Mutating an antibody Fv against a STAS domain protein

An arginine stands out at this site, a long, positively charged side chain with an aspartate on one side and hydrophobic residues on the other. It belongs to the target, a STAS domain-containing protein from Planctomycetota, and the sequence used may be just one domain of that protein. All structures and outcomes here come from computational prediction rather than measurement, so real binding may differ.

Target sequence: MPLNTWSDDILIAELSDEPMFSEDMDGLLQRLEESVKSEESIPNIIVDLKSVATVNSSNLGALLKLRTTLGQNDRRILICSVSDGVWTALLATGLDRVFAFSEDVTTALAMLQLEG

Starting Fv: VH: QVQLPESGPRLVKPSETLSLTCSVSGESITNEDVEWTWIRQHPGKGLEWIGNIYNLGNTHYSPSLKTRLTISIDTSKNQFYLRLNSATAADTAVYYCARIALSLEGFFLLSYGMDVWGQGTTVTVSS VL: DIVMTQSPLSLPVTPGEPASISCRSSQSLLLSDGYNYLDWYLQKPGQSPQLLIYLASNRGSGVPDRFSGSGSGTYFTLKISRVEAEDVGVYYCMQNLHGLFTFGQGTKVEIK

Co-folded model of the target and the binder:
């Protein structure tokens, strides 16, 4: 399943290559927008790219929108398990500078819990 | 007004680590619209880029220095640092820190150039 | 690495006359966003470098309008419409494509 509620405070989004990447990101963004509108709490989000070999410009735009939505609500985004192909796209656009990364989901969970 | 004074030892012995500090004043080092950079200039030579760091700790390093190079940031002290291991005489230079202005345009992060520079500090690597 | 090559390396000038410096890159600096990732810097004698032009053609803050940048892809030009005495120093182009930066070797501009 692409979305795992690990706790009330943390959601793990397991993404895959297209077409699932776009579908899952649209669903996640819509869910977050509805929670913000309803004044519900929203989680910190770990984006797990373990099953993602490449990204396109629409995918990068969706990640940026997620970053903006979470930042405006004092929540964090961490991206993990980034493949060489995805890393190349991030470097080419300069976007590797604007996200926090960790090696894997376990490391990302530890980082979020320590900051509490 | 933003200022970027460099500091550190002026003399470094061969094989030791060259360590410099850039103290950022007049602005928070966590500014999301900037990136921080190190540049050096060998005696009588041109400018050479060393590396960049963004406030999240993300770095880009010159390929020629990458294996010896660490750039780090301390947001609580409003400082960023240069460490260059295994120094040799070839590392003798004036070292500058600078600020890179950034703008996010769609999904590209554009550089608007190194718009603020420190005054430079001379480091000599000699026995 | 992207290699940046400036020409000329030394440029004697007469105040009041135009001057031009070229910069070539070993790869295109034009990205699909339509921007050329090329800056120009001036280092006056005894001073730190200062930004003149970013993204090939945009003047930095406070830079006089006698300075202009042009070019695209692999060939770029910095022009000074009327050289003034305070324009002496070393001019550098720099590419900043993909977050790895390379300076040209510099052009020394001095009064004849």
């Amino acid at each position: 399943m692409p979305l795992n509620t690990w706790s009330d405070d943390i959601l793990i989004a397991e993404l895959s290559d297209e077409p699932m990447f776009s579908e899952d990101m649209d669903g996640l963004l819509q869910r977050l927008e509805e929670s913000v509108k309803s004044e519900e709490s929203i989680p910190n989000i770990i984006v797990d790219l373990k099953s993602v070999a490449t990204v396109n410009s629409s995918n990068l735009g969706a990640l940026l929108k997620l970053r903006t939505t979470l930042g405006q609500n004092d929540r964090r985004i961490l991206i993990c398990s980034v493949s060489d192909g995805v890393w190349t796209a991030l470097l080419a656009t300069g976007l590797d500078r604007v996200f926090a990364f960790s090696e894997d989901v376990t490391t990302a969970l530890a980082m979020l819990q320590l900051e509490g | 007004q933003v200022q970027l004074p460099e500091s550190g030892p002026r003399l470094v012995k061969p094989s030791e680590t060259l360590s410099l500090t850039c103290s950022v004043s007049g602005e928070s080092i966590t500014n999301e619209d900037v990136e921080w950079t190190w540049i050096r200039q060998h005696p009588g030579k041109g400018l050479e880029w060393i590396g960049n760091i963004y406030n999240l700790g993300n770095t880009h390093y010159s390929p020629s220095l990458k294996t010896r190079l660490t750039i780090s940031i301390d947001t609580s002290k409003n400082q960023f640092y240069l460490r260059l291991n295994s120094a040799t005489a070839a590392d003798t230079a004036v070292y500058y820190c600078a600020r890179i202005a950034l703008s996010l345009e769609g999904f590209f992060l554009l550089s608007y150039g190194m718009d603020v520079w420190g005054q430079g500090t001379t480091v000599t690597v000699s026995s | 690495d992207i290699v940046m090559t400036q020409s000329p390396l030394s440029l004697p000038v007469t105040p009041g006359e135009p001057a031009s410096i070229s910069c070539r890159s070993s790869q295109s600096l034009l990205l699909s966003d339509g921007y050329n990732y090329l800056d120009w810097y001036l280092q006056k004698p005894g001073q730190s470098p200062q930004l003149l032009i970013y993204l090939a053609s945009n003047r930095g803050s406070g830079v006089p309008d006698r300075f202009s940048g042009s070019g695209s892809g692999t060939y770029f030009t910095l022009k000074i419409s009327r050289v003034e005495a305070e324009d002496v120093g070393v001019y550098y182009c720099m590419q900043n494509l993909h977050g790895l930066f390379t300076f040209g070797q510099g052009t020394k501009v001095e009064i004849k």

HC and LC mark the binder's heavy and light chains, and numbering is sequential along each chain rather than by an antibody scheme.

In the starting model, that arginine, target R97, forms a salt bridge with HC E35 and touches HC Y54, N58, H60 and L109. CDR-H2 covers target D96 to F99, while CDR-H3 reaches target S57, L60, L64 and T93. HC E32 pairs with target R67, and LC H98 rests against target A92. Each candidate adds one mutation to the running best, which begins as the starting Fv.

1. LC F101Q yields a binder predicted to grip the target more firmly than the running best. This CDR-L3 position has no stable contact with the target as either phenylalanine or glutamine, so the contacts do not explain the gain. Trading an aromatic ring for a polar amide may change how neighbouring loops settle, but that is conjecture. The mutation is carried forward.

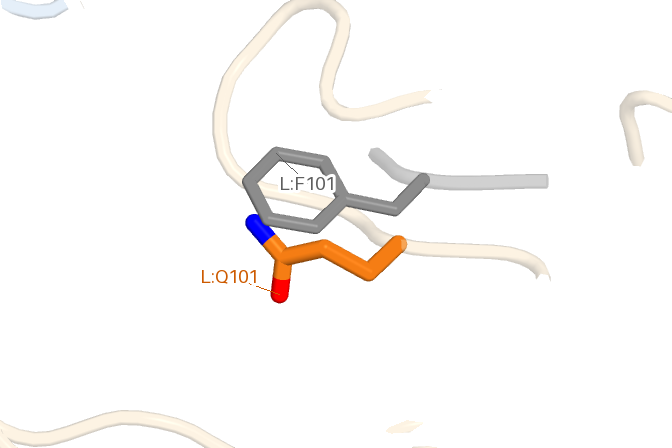
Close-up of LC F101Q, with the old side chain in gray and the new one in orange; target residues, blue in these close-ups, are too distant to appear here. The close-ups each come from a single predicted structure, whose polar contacts are dashed; the discussion ignores those that don't recur across predictions.

2. HC F107V: predicted binding improves over the running best. In CDR-H3, the phenylalanine lies against target S57, L60 and T93, whereas valine meets target L60 and L64. A compact, branched side chain plausibly fits this pair of helical leucines better than a broad ring does. HC E35 keeps its salt bridge but loses its packing against target R97, and HC L109 lets go of target V98. The mutation is kept, joining LC F101Q.

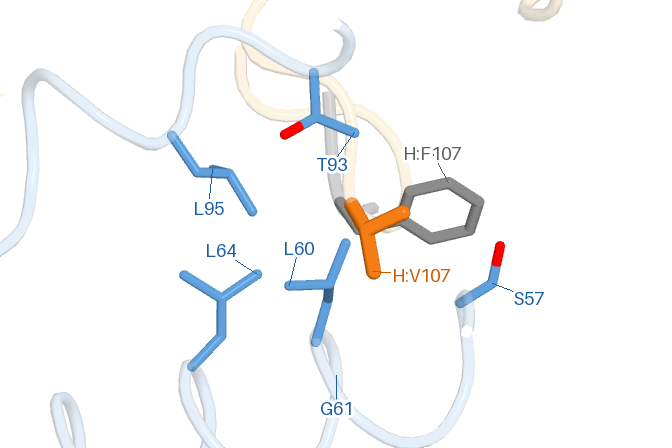
HC F107V beside target S57, L60, L64 and T93.

3. The model's result for HC E35I is severely impaired binding. The CDR-H1 glutamate forms a salt bridge with target R97, and with isoleucine there the binder can no longer be placed on the target with confidence. Its new contacts are therefore unknown. The likely cause is that a hydrocarbon side chain offers the arginine neither a countercharge nor a hydrogen bond acceptor. HC E35 stays.

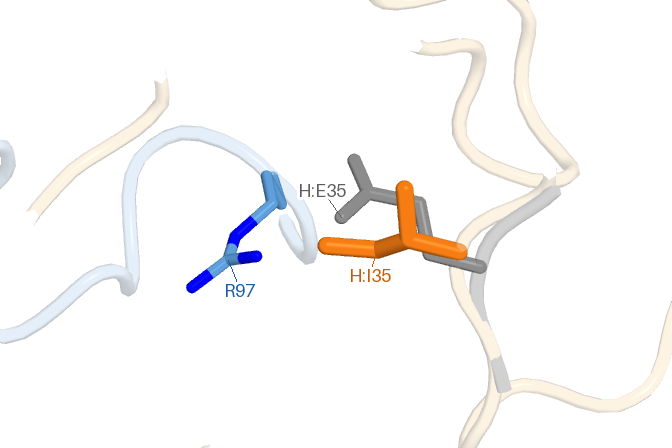
HC E35I near target R97, with the variant superimposed on the earlier design's pose.

4. According to the prediction, HC L56P makes the binder much worse at holding the target. The CDR-H2 leucine sits against target V98 and F99, but proline ends up at target G71 in a shifted pose. HC Y54 gives up target R97 for R67, and HC N58 loses both its hydrogen bond to the target D96 backbone and its packing against R97. New contacts, from HC L109 to target V98 and from LC S32 to the target A92 backbone, do not compensate. Proline restricts the backbone and has little reach, so it probably disturbs the loop as well as vacating a hydrophobic patch. The candidate is dropped.

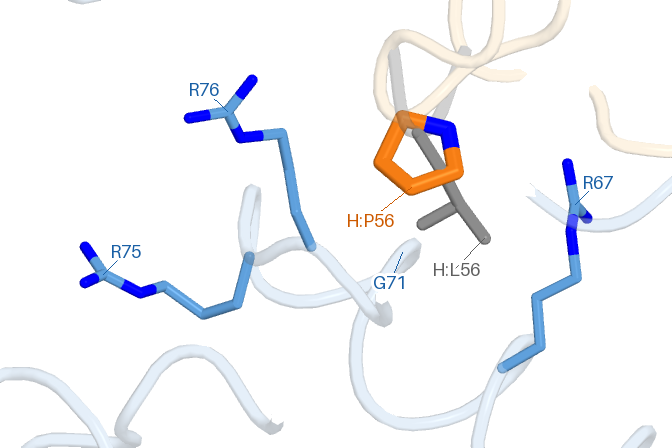
HC L56P with target R67, G71, R75 and R76, the old binder superimposed on the new pose.

5. In the model, HC L56F appears to compromise binding. Phenylalanine leans on target R67 in place of the leucine's partners, target V98 and F99. HC N58 also stops packing against target R97, while HC L109 picks up target V98. The ring is hydrophobic too, but its size and flat shape may suit this spot less well. Leucine is retained.

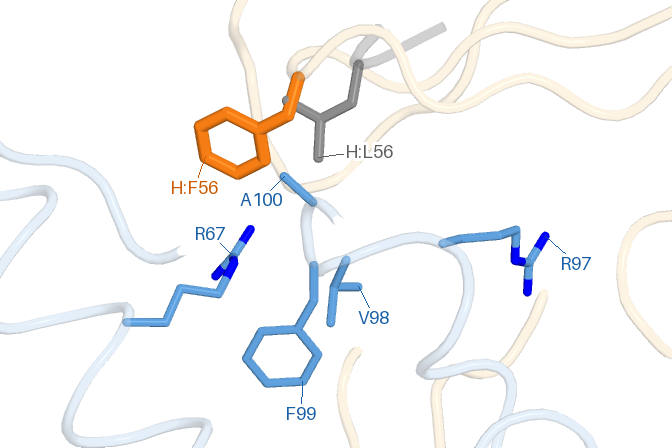
HC L56F among target R67, R97, V98 and F99.

6. Judged against the running best, the LC H98F variant's predicted hold on the target is firmer. In the running best, this CDR-L3 histidine makes a hydrogen bond to the backbone of target L91. Phenylalanine cannot make that bond and rests on target A92 instead. A nonpolar ring over the alanine's methyl group seems to be worth more than the polar contact, perhaps because it costs less to strip of water. The mutation joins LC F101Q and HC F107V in the running best.

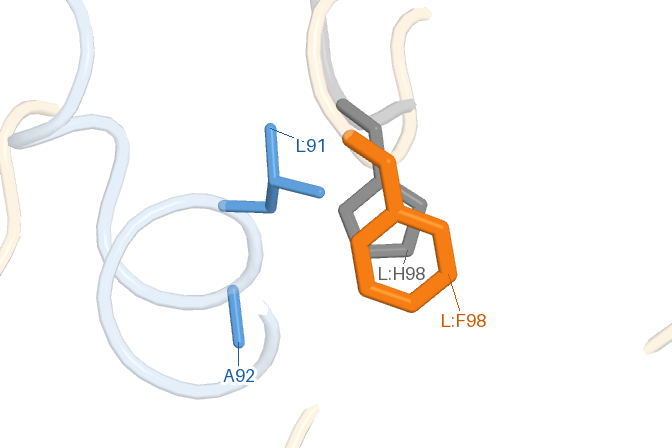
LC H98F next to target L91 and A92.

7. HC H60Y gives a binder expected to grip the target less firmly than the running best. Like the CDR-H2 histidine, tyrosine hydrogen-bonds to target D96 and lies against R97, and it adds packing against D96. LC F98 gains target L91, but HC N58 loses its packing against target R97. The longer side chain may crowd this part of the loop, although the contacts do not settle the cause. HC H60 stays.

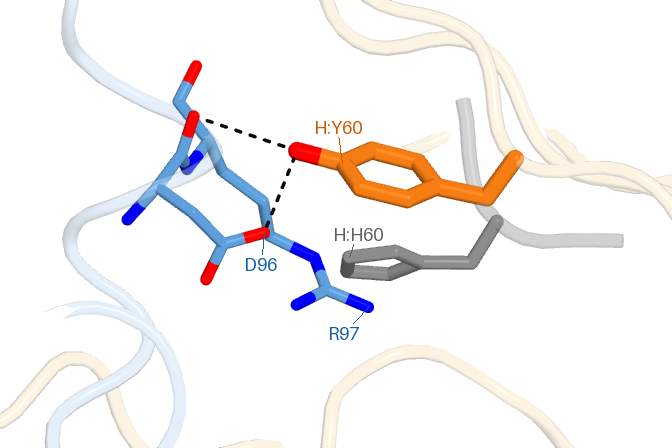
HC H60Y with target D96 and R97.

8. HC L102F: predicted binding deteriorates sharply versus the running best. Both leucine and phenylalanine only graze target R97 from this CDR-H3 position. Elsewhere, HC N58 loses its packing against R97 and HC L109 gains target V98, changes that hardly account for so large a drop. One possibility is that the leucine supports the shape of the loop and a ring does not fit in its place. The mutation is discarded.

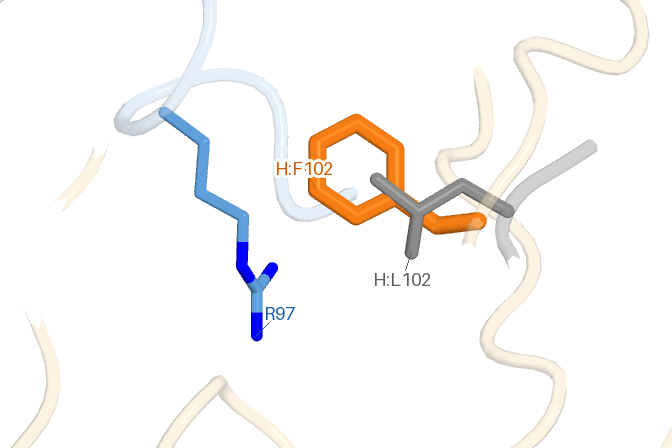
HC L102F near target R97.

9. The computed result for HC V107L is greatly impaired binding. In the running best, valine touches target S57, L60 and L64, and leucine keeps only S57 and L60. HC L104 loses target L64 as well, so both CDR-H3 contacts with that residue disappear, while HC L109 gains target V98. Valine branches at the beta carbon, next to the backbone, and leucine branches one carbon farther out. That difference in shape may decide whether the loop can sit against this helix. Valine remains.

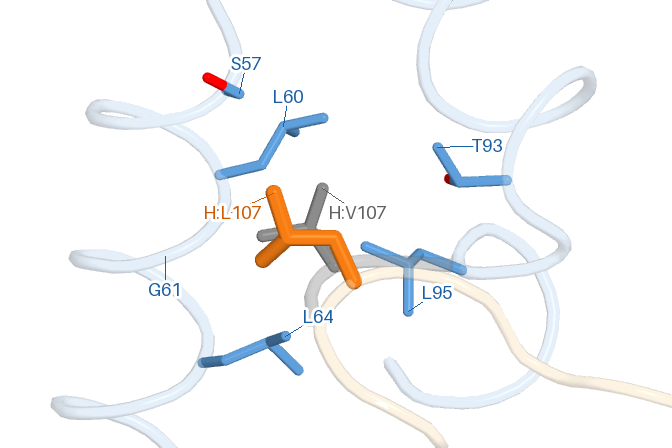
HC V107L beside target S57, L60 and L64.

10. By the prediction, LC F98W leaves the binder about as good at holding the target as the running best. Tryptophan covers target A92 just as phenylalanine does. The position apparently has room for a larger aromatic group, but the extra surface finds no further partner. LC F98 is kept.

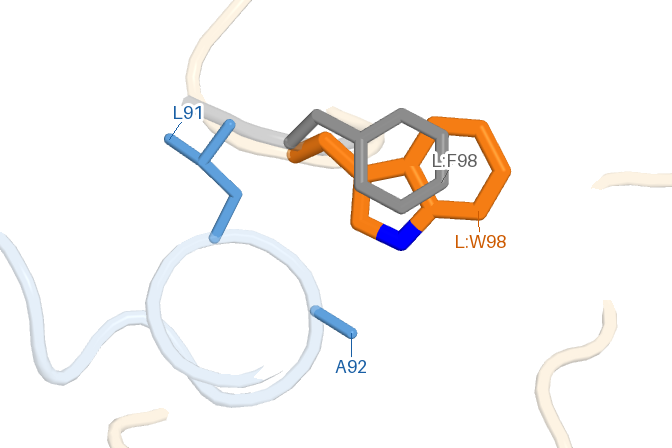
LC F98W next to target L91 and A92.

11. As modelled, HC F108L appears to be roughly neutral. Leucine takes over the contact that this CDR-H3 phenylalanine makes with target T93. LC F98 gains target L91, and HC L104 loses target L64. Lying against the threonine does not seem to require a ring. The running best is unchanged.

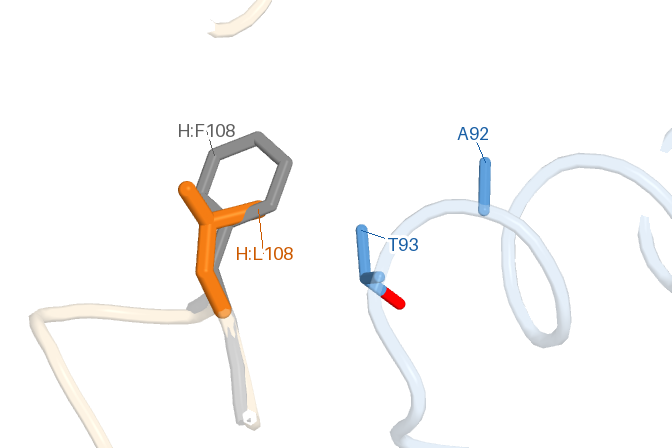
HC F108L with target A92 and T93.

12. Set against the running best, the HC N58D variant's predicted hold is far looser. The CDR-H2 asparagine hydrogen-bonds to the backbone of target D96, R97 and F99 and also lies against R97. With aspartate, the model finds no reliable binding arrangement. The two side chains are nearly the same shape, but aspartate lacks the amide NH2 that can donate hydrogen bonds to backbone carbonyls. It would also bring a negative charge close to target D96, and either effect could explain the loss. HC N58 stays.

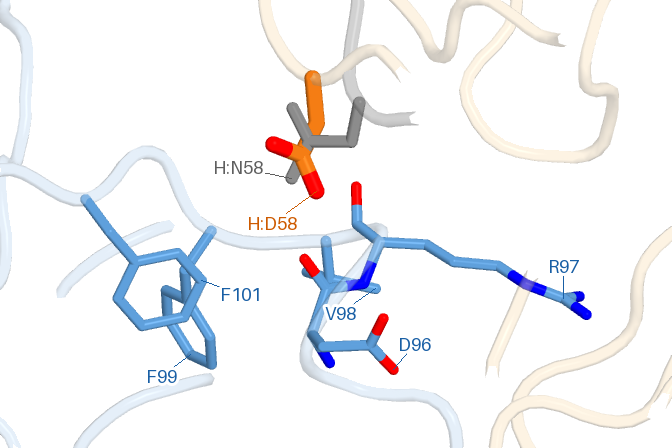
HC N58D among target D96, R97, V98 and F99.

13. HC L109I yields a binder predicted to grip the target about as firmly as the running best. Isoleucine preserves the main-chain hydrogen bond between this CDR-H3 position and target T93. It also keeps the contacts with target G94 and R97 and adds L95. Since the hydrogen bond uses no side-chain atoms, it is reasonable that a similar aliphatic residue can substitute. The mutation is not carried forward.

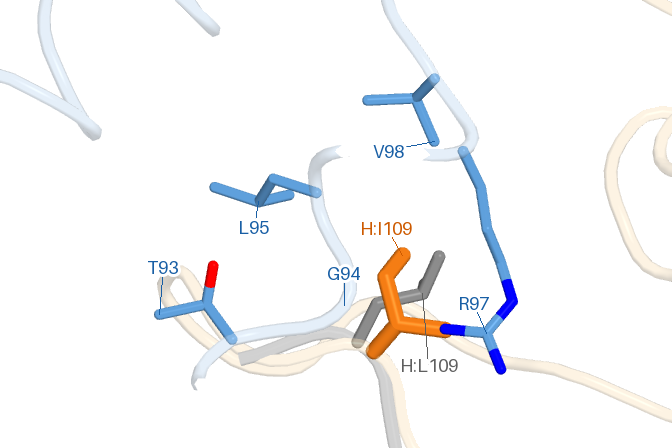
HC L109I with target T93, G94, L95 and R97.

14. HC L56F, this time alongside LC F98: predicted binding deteriorates versus the running best. Unlike in candidate 5, the ring keeps the leucine's contacts with target V98 and F99, and HC L109 again gains V98. Lost contacts therefore cannot explain this result. Phenylalanine falls short whether it meets target R67 or the hydrophobic pair, which suggests that leucine's shape matters beyond which residues it touches. HC L56 remains.

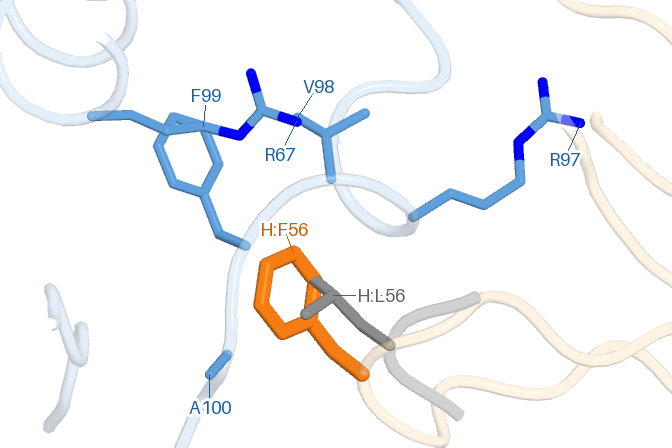
HC L56F among target R67, R97, V98 and F99.

15. The model's result for HC F108H is essentially unaltered binding. Histidine lies against target T93, as phenylalanine does and as leucine does in candidate 11. Threonine carries both a methyl and a hydroxyl group, which may be why nonpolar and polar neighbours fare alike. HC F108 is retained.

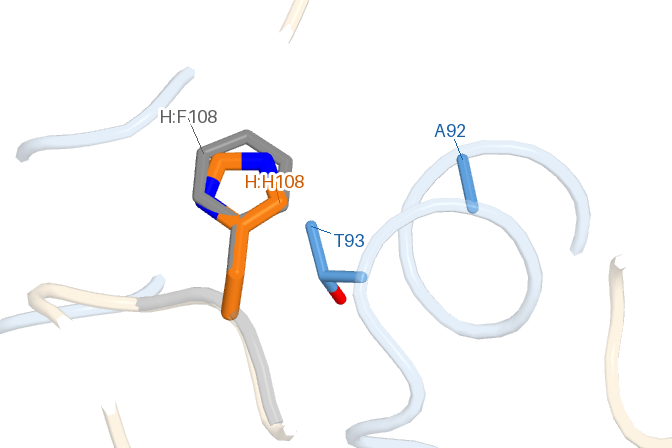
HC F108H with target A92 and T93.

16. According to the prediction, HC V107I makes the binder no clearly better or worse at holding the target. Isoleucine keeps valine's contacts with target S57, L60 and L64 and extends to T93. It has the same formula as leucine, which fares much worse in candidate 9, but it shares valine's beta branch. Branching thus looks more important here than the extra carbon. HC V107 stays.

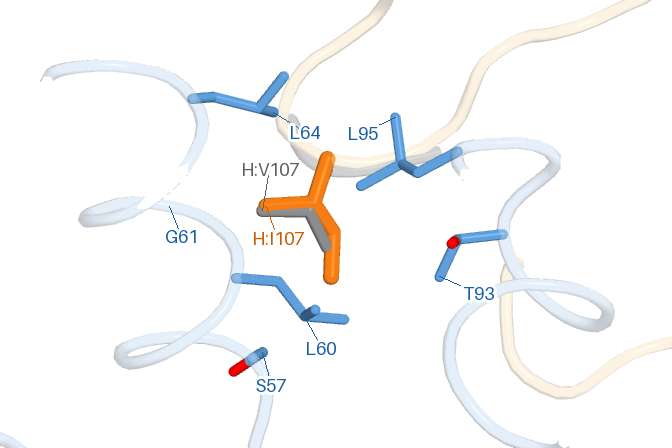
HC V107I beside target S57, L60, L64 and T93.

The best design overall is candidate 6, which carries LC F101Q, HC F107V and LC H98F. Its predicted binding is far better than that of the starting Fv, and its interface is modelled with confidence.

Final Fv: VH: QVQLPESGPRLVKPSETLSLTCSVSGESITNEDVEWTWIRQHPGKGLEWIGNIYNLGNTHYSPSLKTRLTISIDTSKNQFYLRLNSATAADTAVYYCARIALSLEGVFLLSYGMDVWGQGTTVTVSS VL: DIVMTQSPLSLPVTPGEPASISCRSSQSLLLSDGYNYLDWYLQKPGQSPQLLIYLASNRGSGVPDRFSGSGSGTYFTLKISRVEAEDVGVYYCMQNLFGLQTFGQGTKVEIK

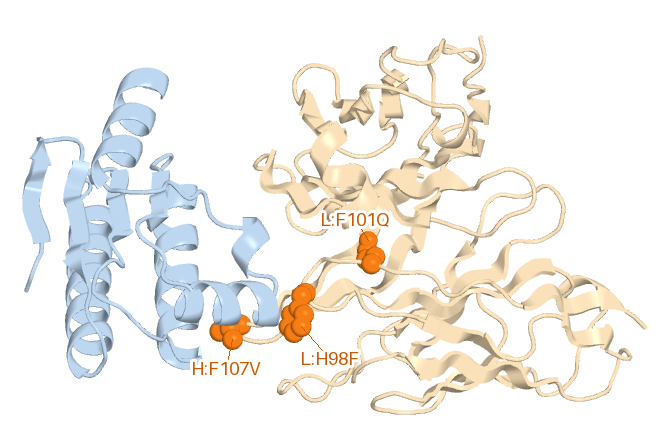
The whole final complex, with the target in pale blue, the binder in pale orange and the side chains that differ from the start as orange spheres.

The predictions favor a binder that meets target R97 and its neighbours with specific polar groups. That means an acid at HC 35 for the salt bridge, an asparagine at HC 58 for the backbone of target D96, R97 and F99, and histidine rather than tyrosine at HC 60 for target D96. HC E32, pairing with target R67, and HC Y54 and L104, covering target R97, V98 and L64, are also part of the final interface, though none is tested by mutation.

On the nonpolar surfaces, the predictions favor a well-matched shape: valine or isoleucine at HC 107 against target L60 and L64, leucine at HC 56 against target V98 and F99, and phenylalanine or tryptophan at LC 98 over target A92. HC 108 accepts phenylalanine, leucine or histidine, and HC 109 accepts leucine or isoleucine while its backbone bonds to target T93. Glutamine is preferred to phenylalanine at LC 101, for reasons the contacts do not reveal.

The changes to avoid, by these predictions, are a hydrophobic replacement for HC E35, an acid at HC 58, proline or phenylalanine at HC 56, leucine or a return to phenylalanine at HC 107, and phenylalanine at HC 102, even though that position hardly reaches the target.